# Side-chain replacements in a minibinder against methionine aminopeptidase

The target was methionine aminopeptidase from the Parcubacteria group.

Target sequence: MIHIKTPQEIEKMRESGRVAALILDEVKKAVVPGATTLELNDLAEKLIKKYEVKPAFKGYEGFPAVICTSVNEVVVHGVPNNVPLKEGDILSLDFGVIKDGWYSDMGETVLVGNEVSHEARRLVRVTKKALKLGIKKARPGNTTGDIGNTIERYVKSEGFEVVKELVGHGVGRELHEDPSVPNFGNRRSGDELKEGMVIAIEPMVIAVPMSGFGRQAGQAEIKLHKDNFGYASSHKYPTAYFEHTVVITKNGADILTM

Starting binder sequence: MLDELEDEIFEVEREFRDRGDHKHLKRRIRKIVDRLFRLARRLIENNGNSKDARKYFRRIQKLFRRLRKLRFRLKRAEEEE

Computed backbone of the complex, before any changes:
């Protein structure tokens, strides 16, 4: 069942999303070479207490931390650890809070340091734009397939691939609600988008090689990471991730996680 | 084939409750996860975004979540030994 939120519920979710964005902005400032992702998690924990909210991720399906920290080939759900971040690393942060019983979910990819390859910068830029284009398709009368189609076509046009096995989702009283929001698809397929629906759109992109043997099946395969929670490129290609929670409005969508 | 993977997950959950070799269960779960990803990719490539494909993705997401919970519970049980 796809839940339609009332205006009052949407405003509560906007407040949850605002806090998630404020906290993530502070955590991003701490992303420097030599910092550990466990230190980023400790900062997120302090900020959760400061804003008097609850973590959305700790304990959810067994996740052991308040923030997901996914480095390089790890796409999503990476567990914070004591390994120092290095110049040129690509760090994806996935974060959410619960405020007054309402969830928020957002994510951003951060480049560590100043000596970052051109391809890493392009991967992050493409993934961020893919999210923006997906949000532009999030309007009444469109479908989840319209969102996924736009994301996939743009990402492929830039020479990258989307992760298809993991999807965006509805958000509300639970972290994961209906509908599923794939990062691929045919136009007009999937669930119809209606005013008051709240969804997380979250493109996950793998920087597959542009040339050599051409495109092969399996280049965008993912597998369980050694930390038992994260999912990583099977070929250890770089990855990037962006996510917003949005509400479908009369004429489009509003980002709640800003 | 998704039904078969779901049945295997159910069997692993039952064996975990009934106690057994946790290392064997851990290895079995990793193989199921790998098979689920390969199956998901093949089904995506063959079926696109049909109505059946959406139902399939919902089931796949539920199975990933069940496996994630099981892996966490198994890790905690190992630590208590």

All structures and binding effects described here were computed, and none was measured.

## Binder helices 2 and 3 and their connecting loop

R38N+N49L was predicted to leave binding about unchanged, so the starting design, which had no reliable docking position, remained the reference. In the variant, binder Asn38 in helix 2 only grazed target Glu221, while Leu49 in the loop rested against target Pro182.

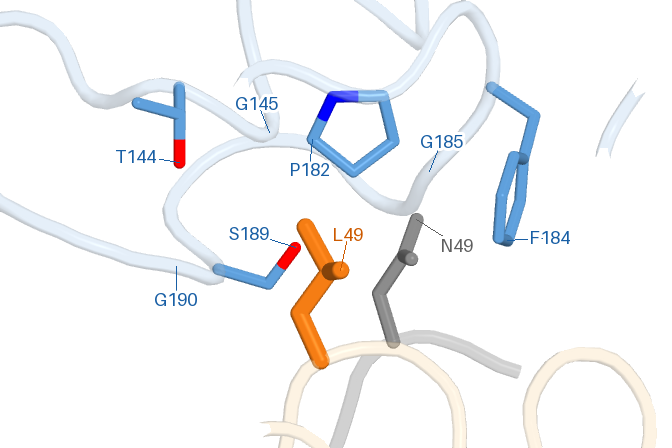
N49L near target Pro182 and Phe184, with the old side chain gray, the new one orange and target residues blue. Here and below, any dashes link polar atoms that lie close in one sampled model; the text follows the consensus of the predictions, so the two can differ.

F37L+R58Q was predicted to strengthen binding and became the reference. Binder Leu37 in helix 2 nestled against target Glu165, Ile222, Lys223 and Tyr231, whereas Gln58 in helix 3 made no lasting contact. Leucine may have suited this partly nonpolar patch better than a rigid ring, although the two replacements were not separated.

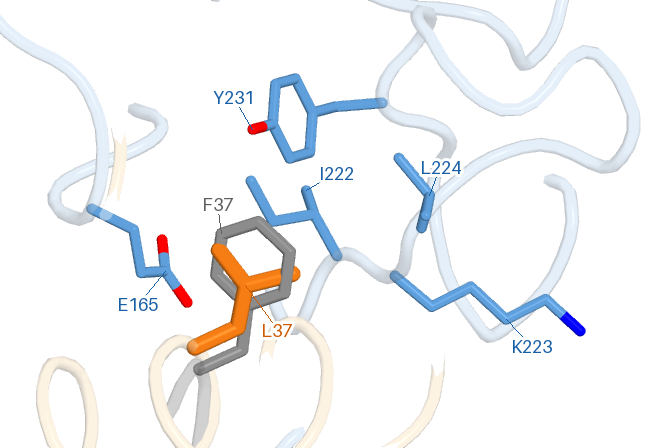
F37L with target Glu165, Ile222, Lys223 and Tyr231.

I44L+R71K ranked level with the reference and was not kept. Leucine at binder position 44 in helix 2 lay against target Lys164 and Phe184, as isoleucine had. Lysine at 71 in helix 3 preserved arginine's hydrogen bond to the backbone of target Asn228. Both conservative replacements apparently did the same work as the originals.

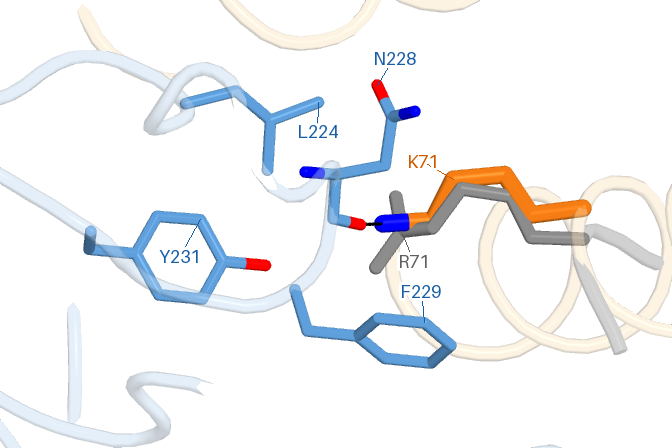
R71K with target Asn228 and Phe229.

## The surface around target Glu165 and Ile222

R41K+Q61E was computed to be unfavorable, and the binding mode became uncertain. Binder Arg41 in helix 2 had formed a salt bridge with target Glu165 and a hydrogen bond to the Ala220 backbone, while binder Gln61 in helix 3 had bonded to the Glu165 backbone. Lysine may have been unable to bridge both partners, and glutamate would have put negative charge beside an acidic residue.

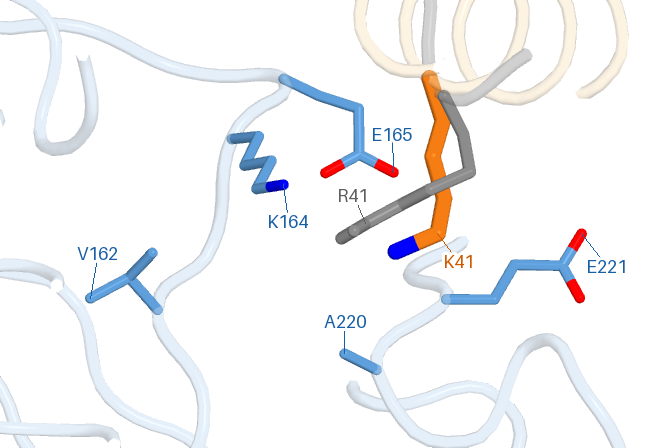
R41K with target Lys164, Glu165 and Ala220.

V33I+L37V ranked far worse and could not be docked with confidence. In helix 2, binder Val33 had rested on target Leu224, next to the patch covered by binder Leu37. Valine at 37 was perhaps too short to reach target Ile222 and Tyr231, though the bulkier Ile33 could also have contributed.

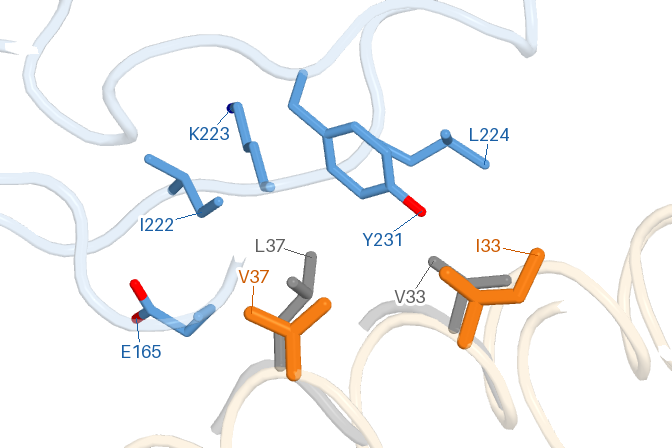
L37V and V33I with target Ile222, Leu224 and Tyr231.

F64I+K69H made little difference to predicted binding and was set aside. In helix 3, binder Phe64 had only brushed target Glu165 and Tyr231, and isoleucine still brushed Tyr231. Histidine at 69 lost lysine's faint contact with target Glu61. Small gains by binder Arg41 and Phe57 brought no net benefit.

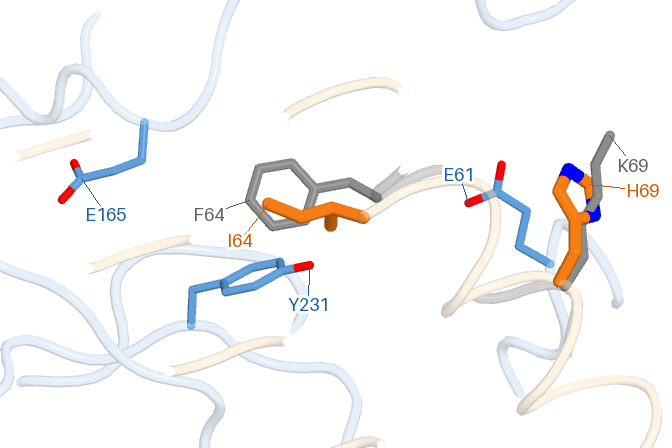
F64I and K69H with target Glu61, Glu165 and Tyr231.

With L37H+R54M, the binder was much less likely to bind, by the model, and had no well-defined placement. A polar ring replaced the leucine facing target Ile222 and Tyr231. In helix 3, methionine could not form the salt bridge that binder Arg54 had made with target Asp191. Either change could have been responsible.

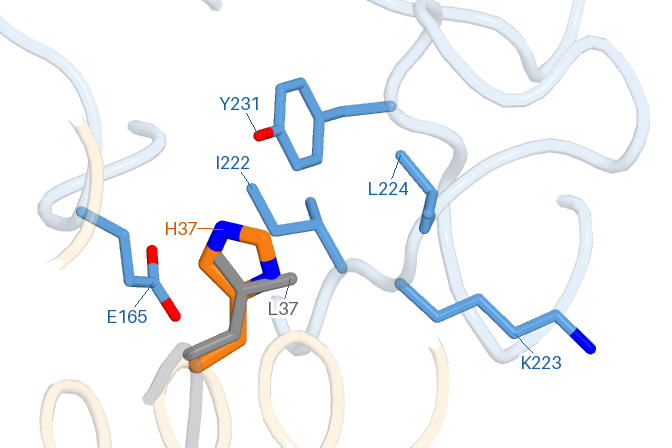
L37H with target Glu165, Ile222 and Tyr231.

L37M+I44M was predicted to weaken binding and left the docking unresolved. Methionine kept both binder positions hydrophobic, but its flexible, unbranched chain may have fitted less snugly than Leu37 against target Ile222, or Ile44 against target Phe184.

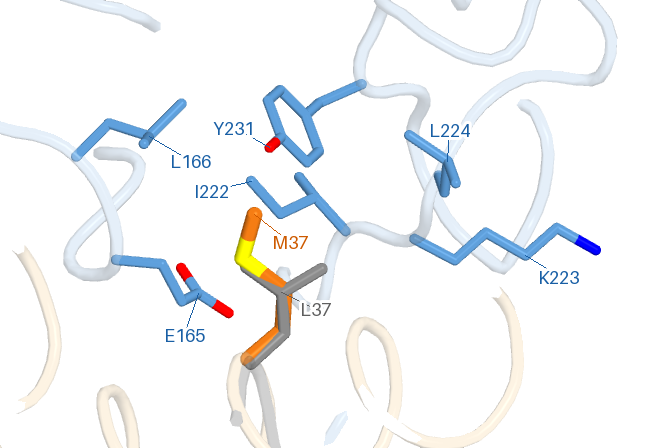
L37M with target Ile222, Lys223 and Tyr231.

R41N+E81Q ranked worse, again without a dependable model of the complex. Binder Glu81, at the C terminus, had made no persistent target contact, so position 41 was the likelier cause. Short, neutral asparagine could not reproduce arginine's salt bridge with target Glu165 and probably fell short of target Ala220.

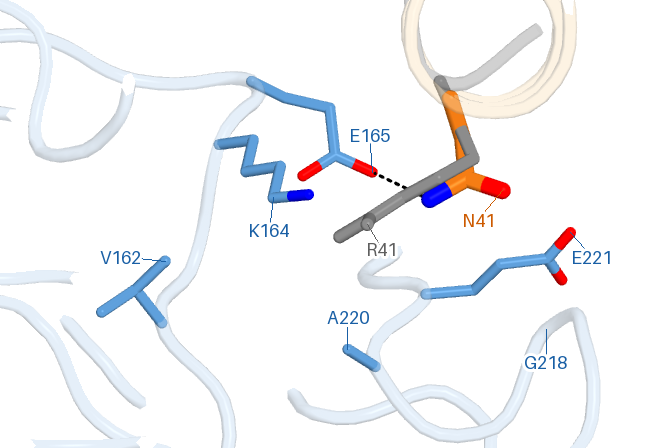
R41N with target Glu165, Ala220 and Glu221.

## The loop around target Pro182 and Phe184

N49D+R54W was computed to be favorable and was carried forward. Binder Trp54 gave up the salt bridge to target Asp191 but covered Pro182 as well as Gly190, and binder Phe57 gained contact with target Phe184. Binder Asp49 lost asparagine's hydrogen bond to target Ser189 and only skimmed Asn186. A broad aromatic ring against proline plausibly outweighed the lost polar contacts.

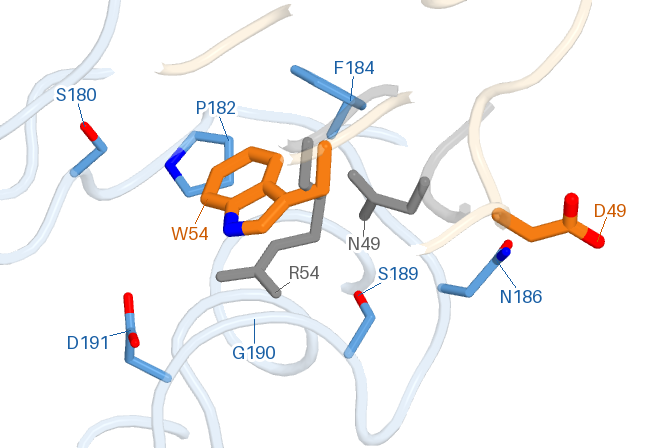
N49D and R54W with target Pro182, Asn186, Ser189, Gly190 and Asp191.

By the model, L37F+F57Y was less likely to bind than the new reference. The restored binder Phe37 touched target Leu166 in place of Lys223. In helix 3, binder Tyr57 stayed on target Val167 and Phe184 but exchanged Glu165 for Pro182. Both larger side chains remained engaged, so the contacts did not clearly explain the decline.

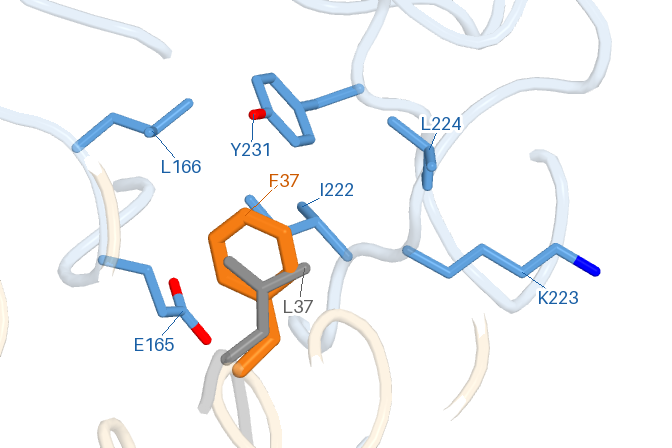
L37F with target Leu166, Ile222, Lys223 and Tyr231.

## The segment from target Lys223 to Phe229

D34Q+A40L, both in helix 2, was predicted to weaken binding. Binder Asp34 had hydrogen-bonded to the backbone of target Leu224, whereas glutamine merely leaned on Lys223. Leucine at 40 met target Glu165, as alanine had, but binder Arg41 and Gln61 lost packing against target Glu165 and Val167, respectively. The larger side chain may have crowded this region.

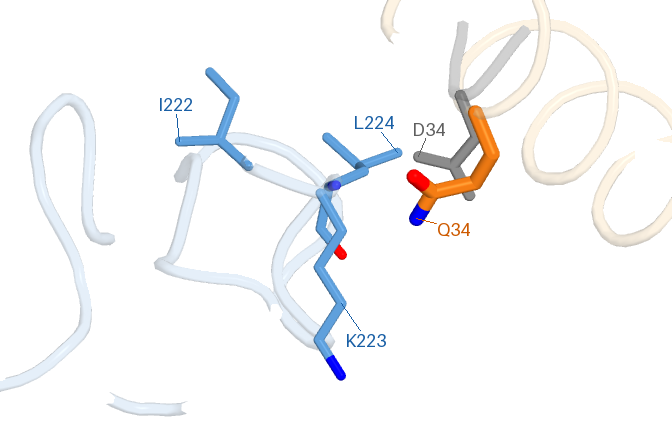
D34Q with target Lys223 and Leu224.

V33A+R71H was computed to be strongly unfavorable. Alanine at binder position 33 scarcely reached target Leu224, against which valine had packed. Binder His71 lay on target Asn228 and Phe229 but lacked the backbone hydrogen bond that both arginine and lysine had made. Shortening both side chains probably loosened the hold on this segment.

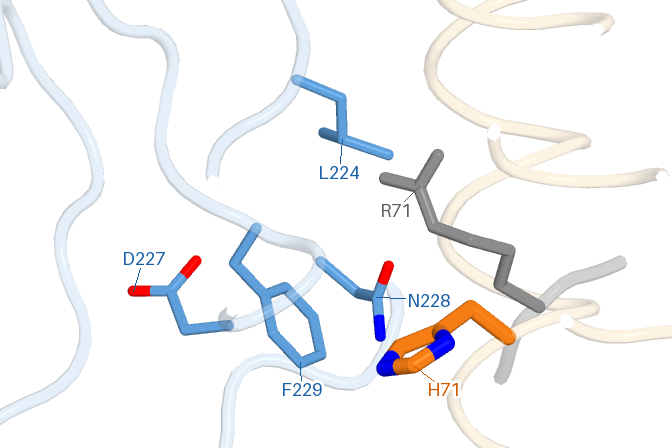
R71H with target Asn228 and Phe229.

R30I+K75R ranked below the reference. Binder Arg30 in helix 2 had hydrogen-bonded to target Asn228 and the backbones of Leu224 and His225. Isoleucine, with no polar group, kept only glancing contacts, and the bond from binder Asp34 to target Leu224 also disappeared. Closer packing of binder Arg75, in helix 3, on target Pro64 apparently did not compensate.

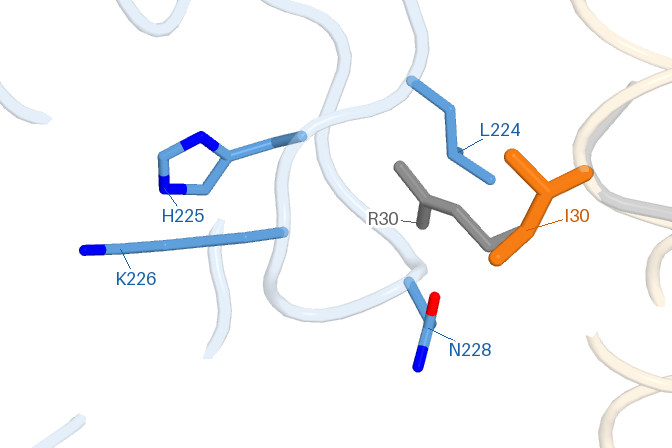
R30I with target Leu224, His225 and Asn228.

## The loop around target Glu61 and the contacts along helix 2

K26Q+F72A was more likely to bind, by the model, and became the reference. Binder position 26 in helix 2 made no sustained target contact before or after. In helix 3, Phe72 had pressed on target Glu61 and Gly62, which alanine hardly touched. The contacts did not account for the gain, though removing the ring may have relieved crowding.

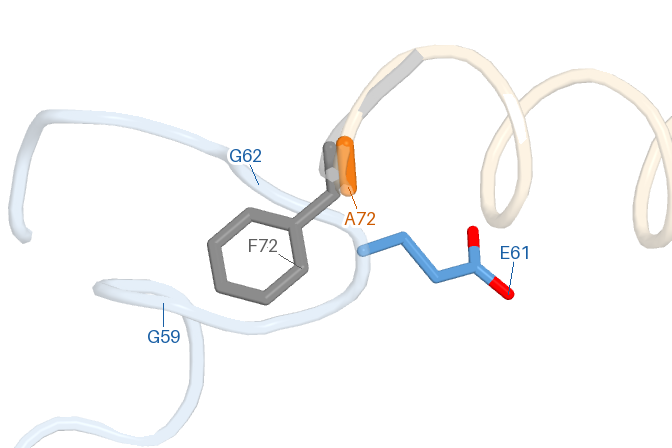
F72A with target Gly59, Glu61 and Gly62.

R30T+R41M was computed to be unfavorable. Binder Thr30 still met target Leu224 but lost the hydrogen bonds to His225 and Asn228. Binder Met41 lay along target Lys164 and Glu165 without the salt bridge or the backbone bonds to Val162 and Ala220. Packing alone seemed a poor substitute for the arginines' polar interactions.

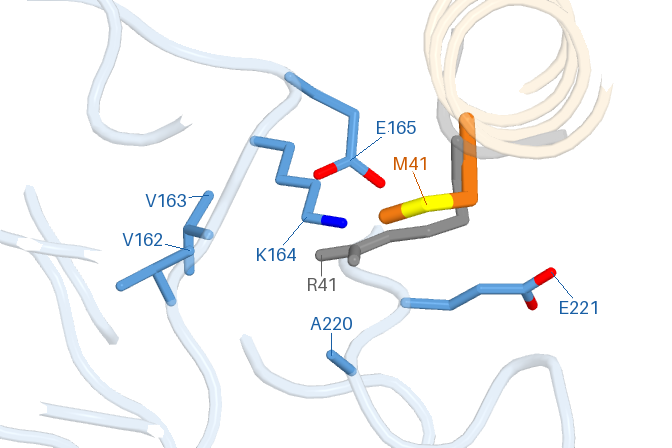
R41M with target Val162, Lys164, Glu165 and Ala220.

Predicted binding weakened with R38Y+K75R. Binder position 38 still only grazed target Glu221, and position 75 kept its light contacts with target Gly62, Pro64 and Phe229, so the contacts offered no explanation. Both variants containing K75R ranked worse, but neither isolated it.

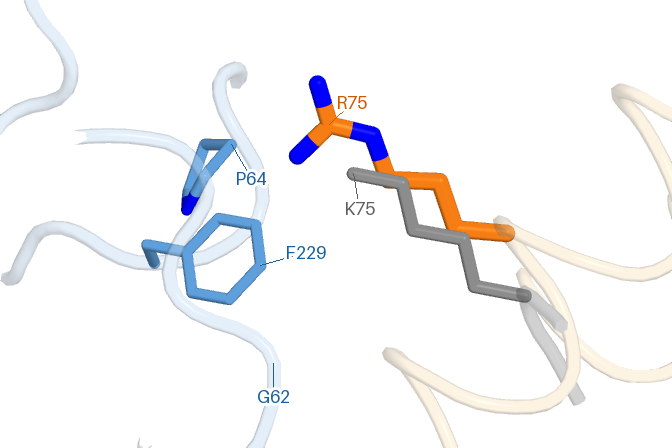
K75R with target Gly62, Pro64 and Phe229.

R65Y+R68H, both in helix 3, ranked better and was retained. Binder Arg65 had only brushed target Glu61, whereas tyrosine packed against His176. Binder His68 traded arginine's salt bridge with target Glu61 for a hydrogen bond to the Phe63 backbone and packing on Phe63 and Phe229. Binder Phe64 and Arg71 gained contact with target Leu166 and Phe229, respectively, while binder Arg41 shifted from target Val162 and Lys164 toward Glu221. The two rings probably suited this aromatic surface better than the charged side chains had.

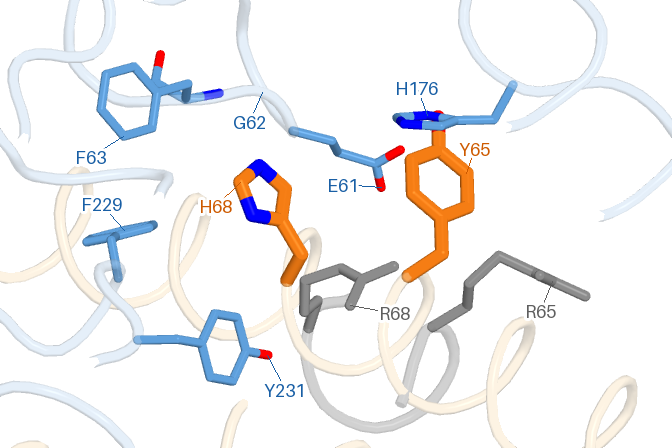
R68H and R65Y with target Glu61, Phe63, His176 and Phe229.

## The complete interface

The best design overall carried K26Q+F37L+N49D+R54W+R58Q+R65Y+R68H+F72A. It ranked far better than the starting design, and its interface was predicted with confidence.

Final binder sequence: MLDELEDEIFEVEREFRDRGDHKHLQRRIRKIVDRLLRLARRLIENNGDSKDAWKYFQRIQKLFYRLHKLRARLKRAEEEE

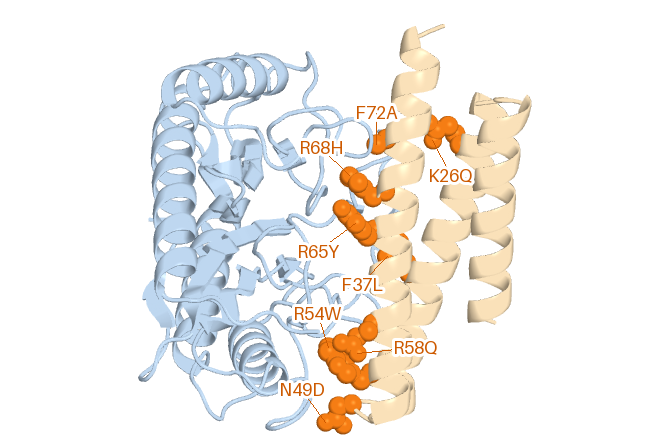
The final complex, with the target pale blue, the binder pale orange and side chains that differ from the start as orange spheres.

Because replacements came in pairs, preferences at single positions remained inferences. Along binder helix 2, the predictions favored branched hydrophobic side chains: leucine at 37 against target Ile222 and Tyr231, valine at 33 against Leu224, and isoleucine or leucine at 44 against Phe184. They also favored long hydrogen-bond donors, namely arginine at binder position 41 for target Glu165 and Ala220, and arginine at 30 for target Leu224, His225 and Asn228.

Along binder helix 3, the predictions favored rings: Trp54 on target Pro182, Phe57 on Val167 and Phe184, Tyr65 on His176, and His68 on Phe63 and Phe229. Neutral glutamine at binder position 61 suited the backbone of target Glu165, and arginine or lysine at 71 suited that of Asn228.

The predictions argued against replacing binder Leu37, Val33, Arg30 or Arg41, against an acid at 61, and against bulk at 40 or 72. The salt bridges from binder positions 54 and 68 appeared expendable when rings supplied new packing in their place.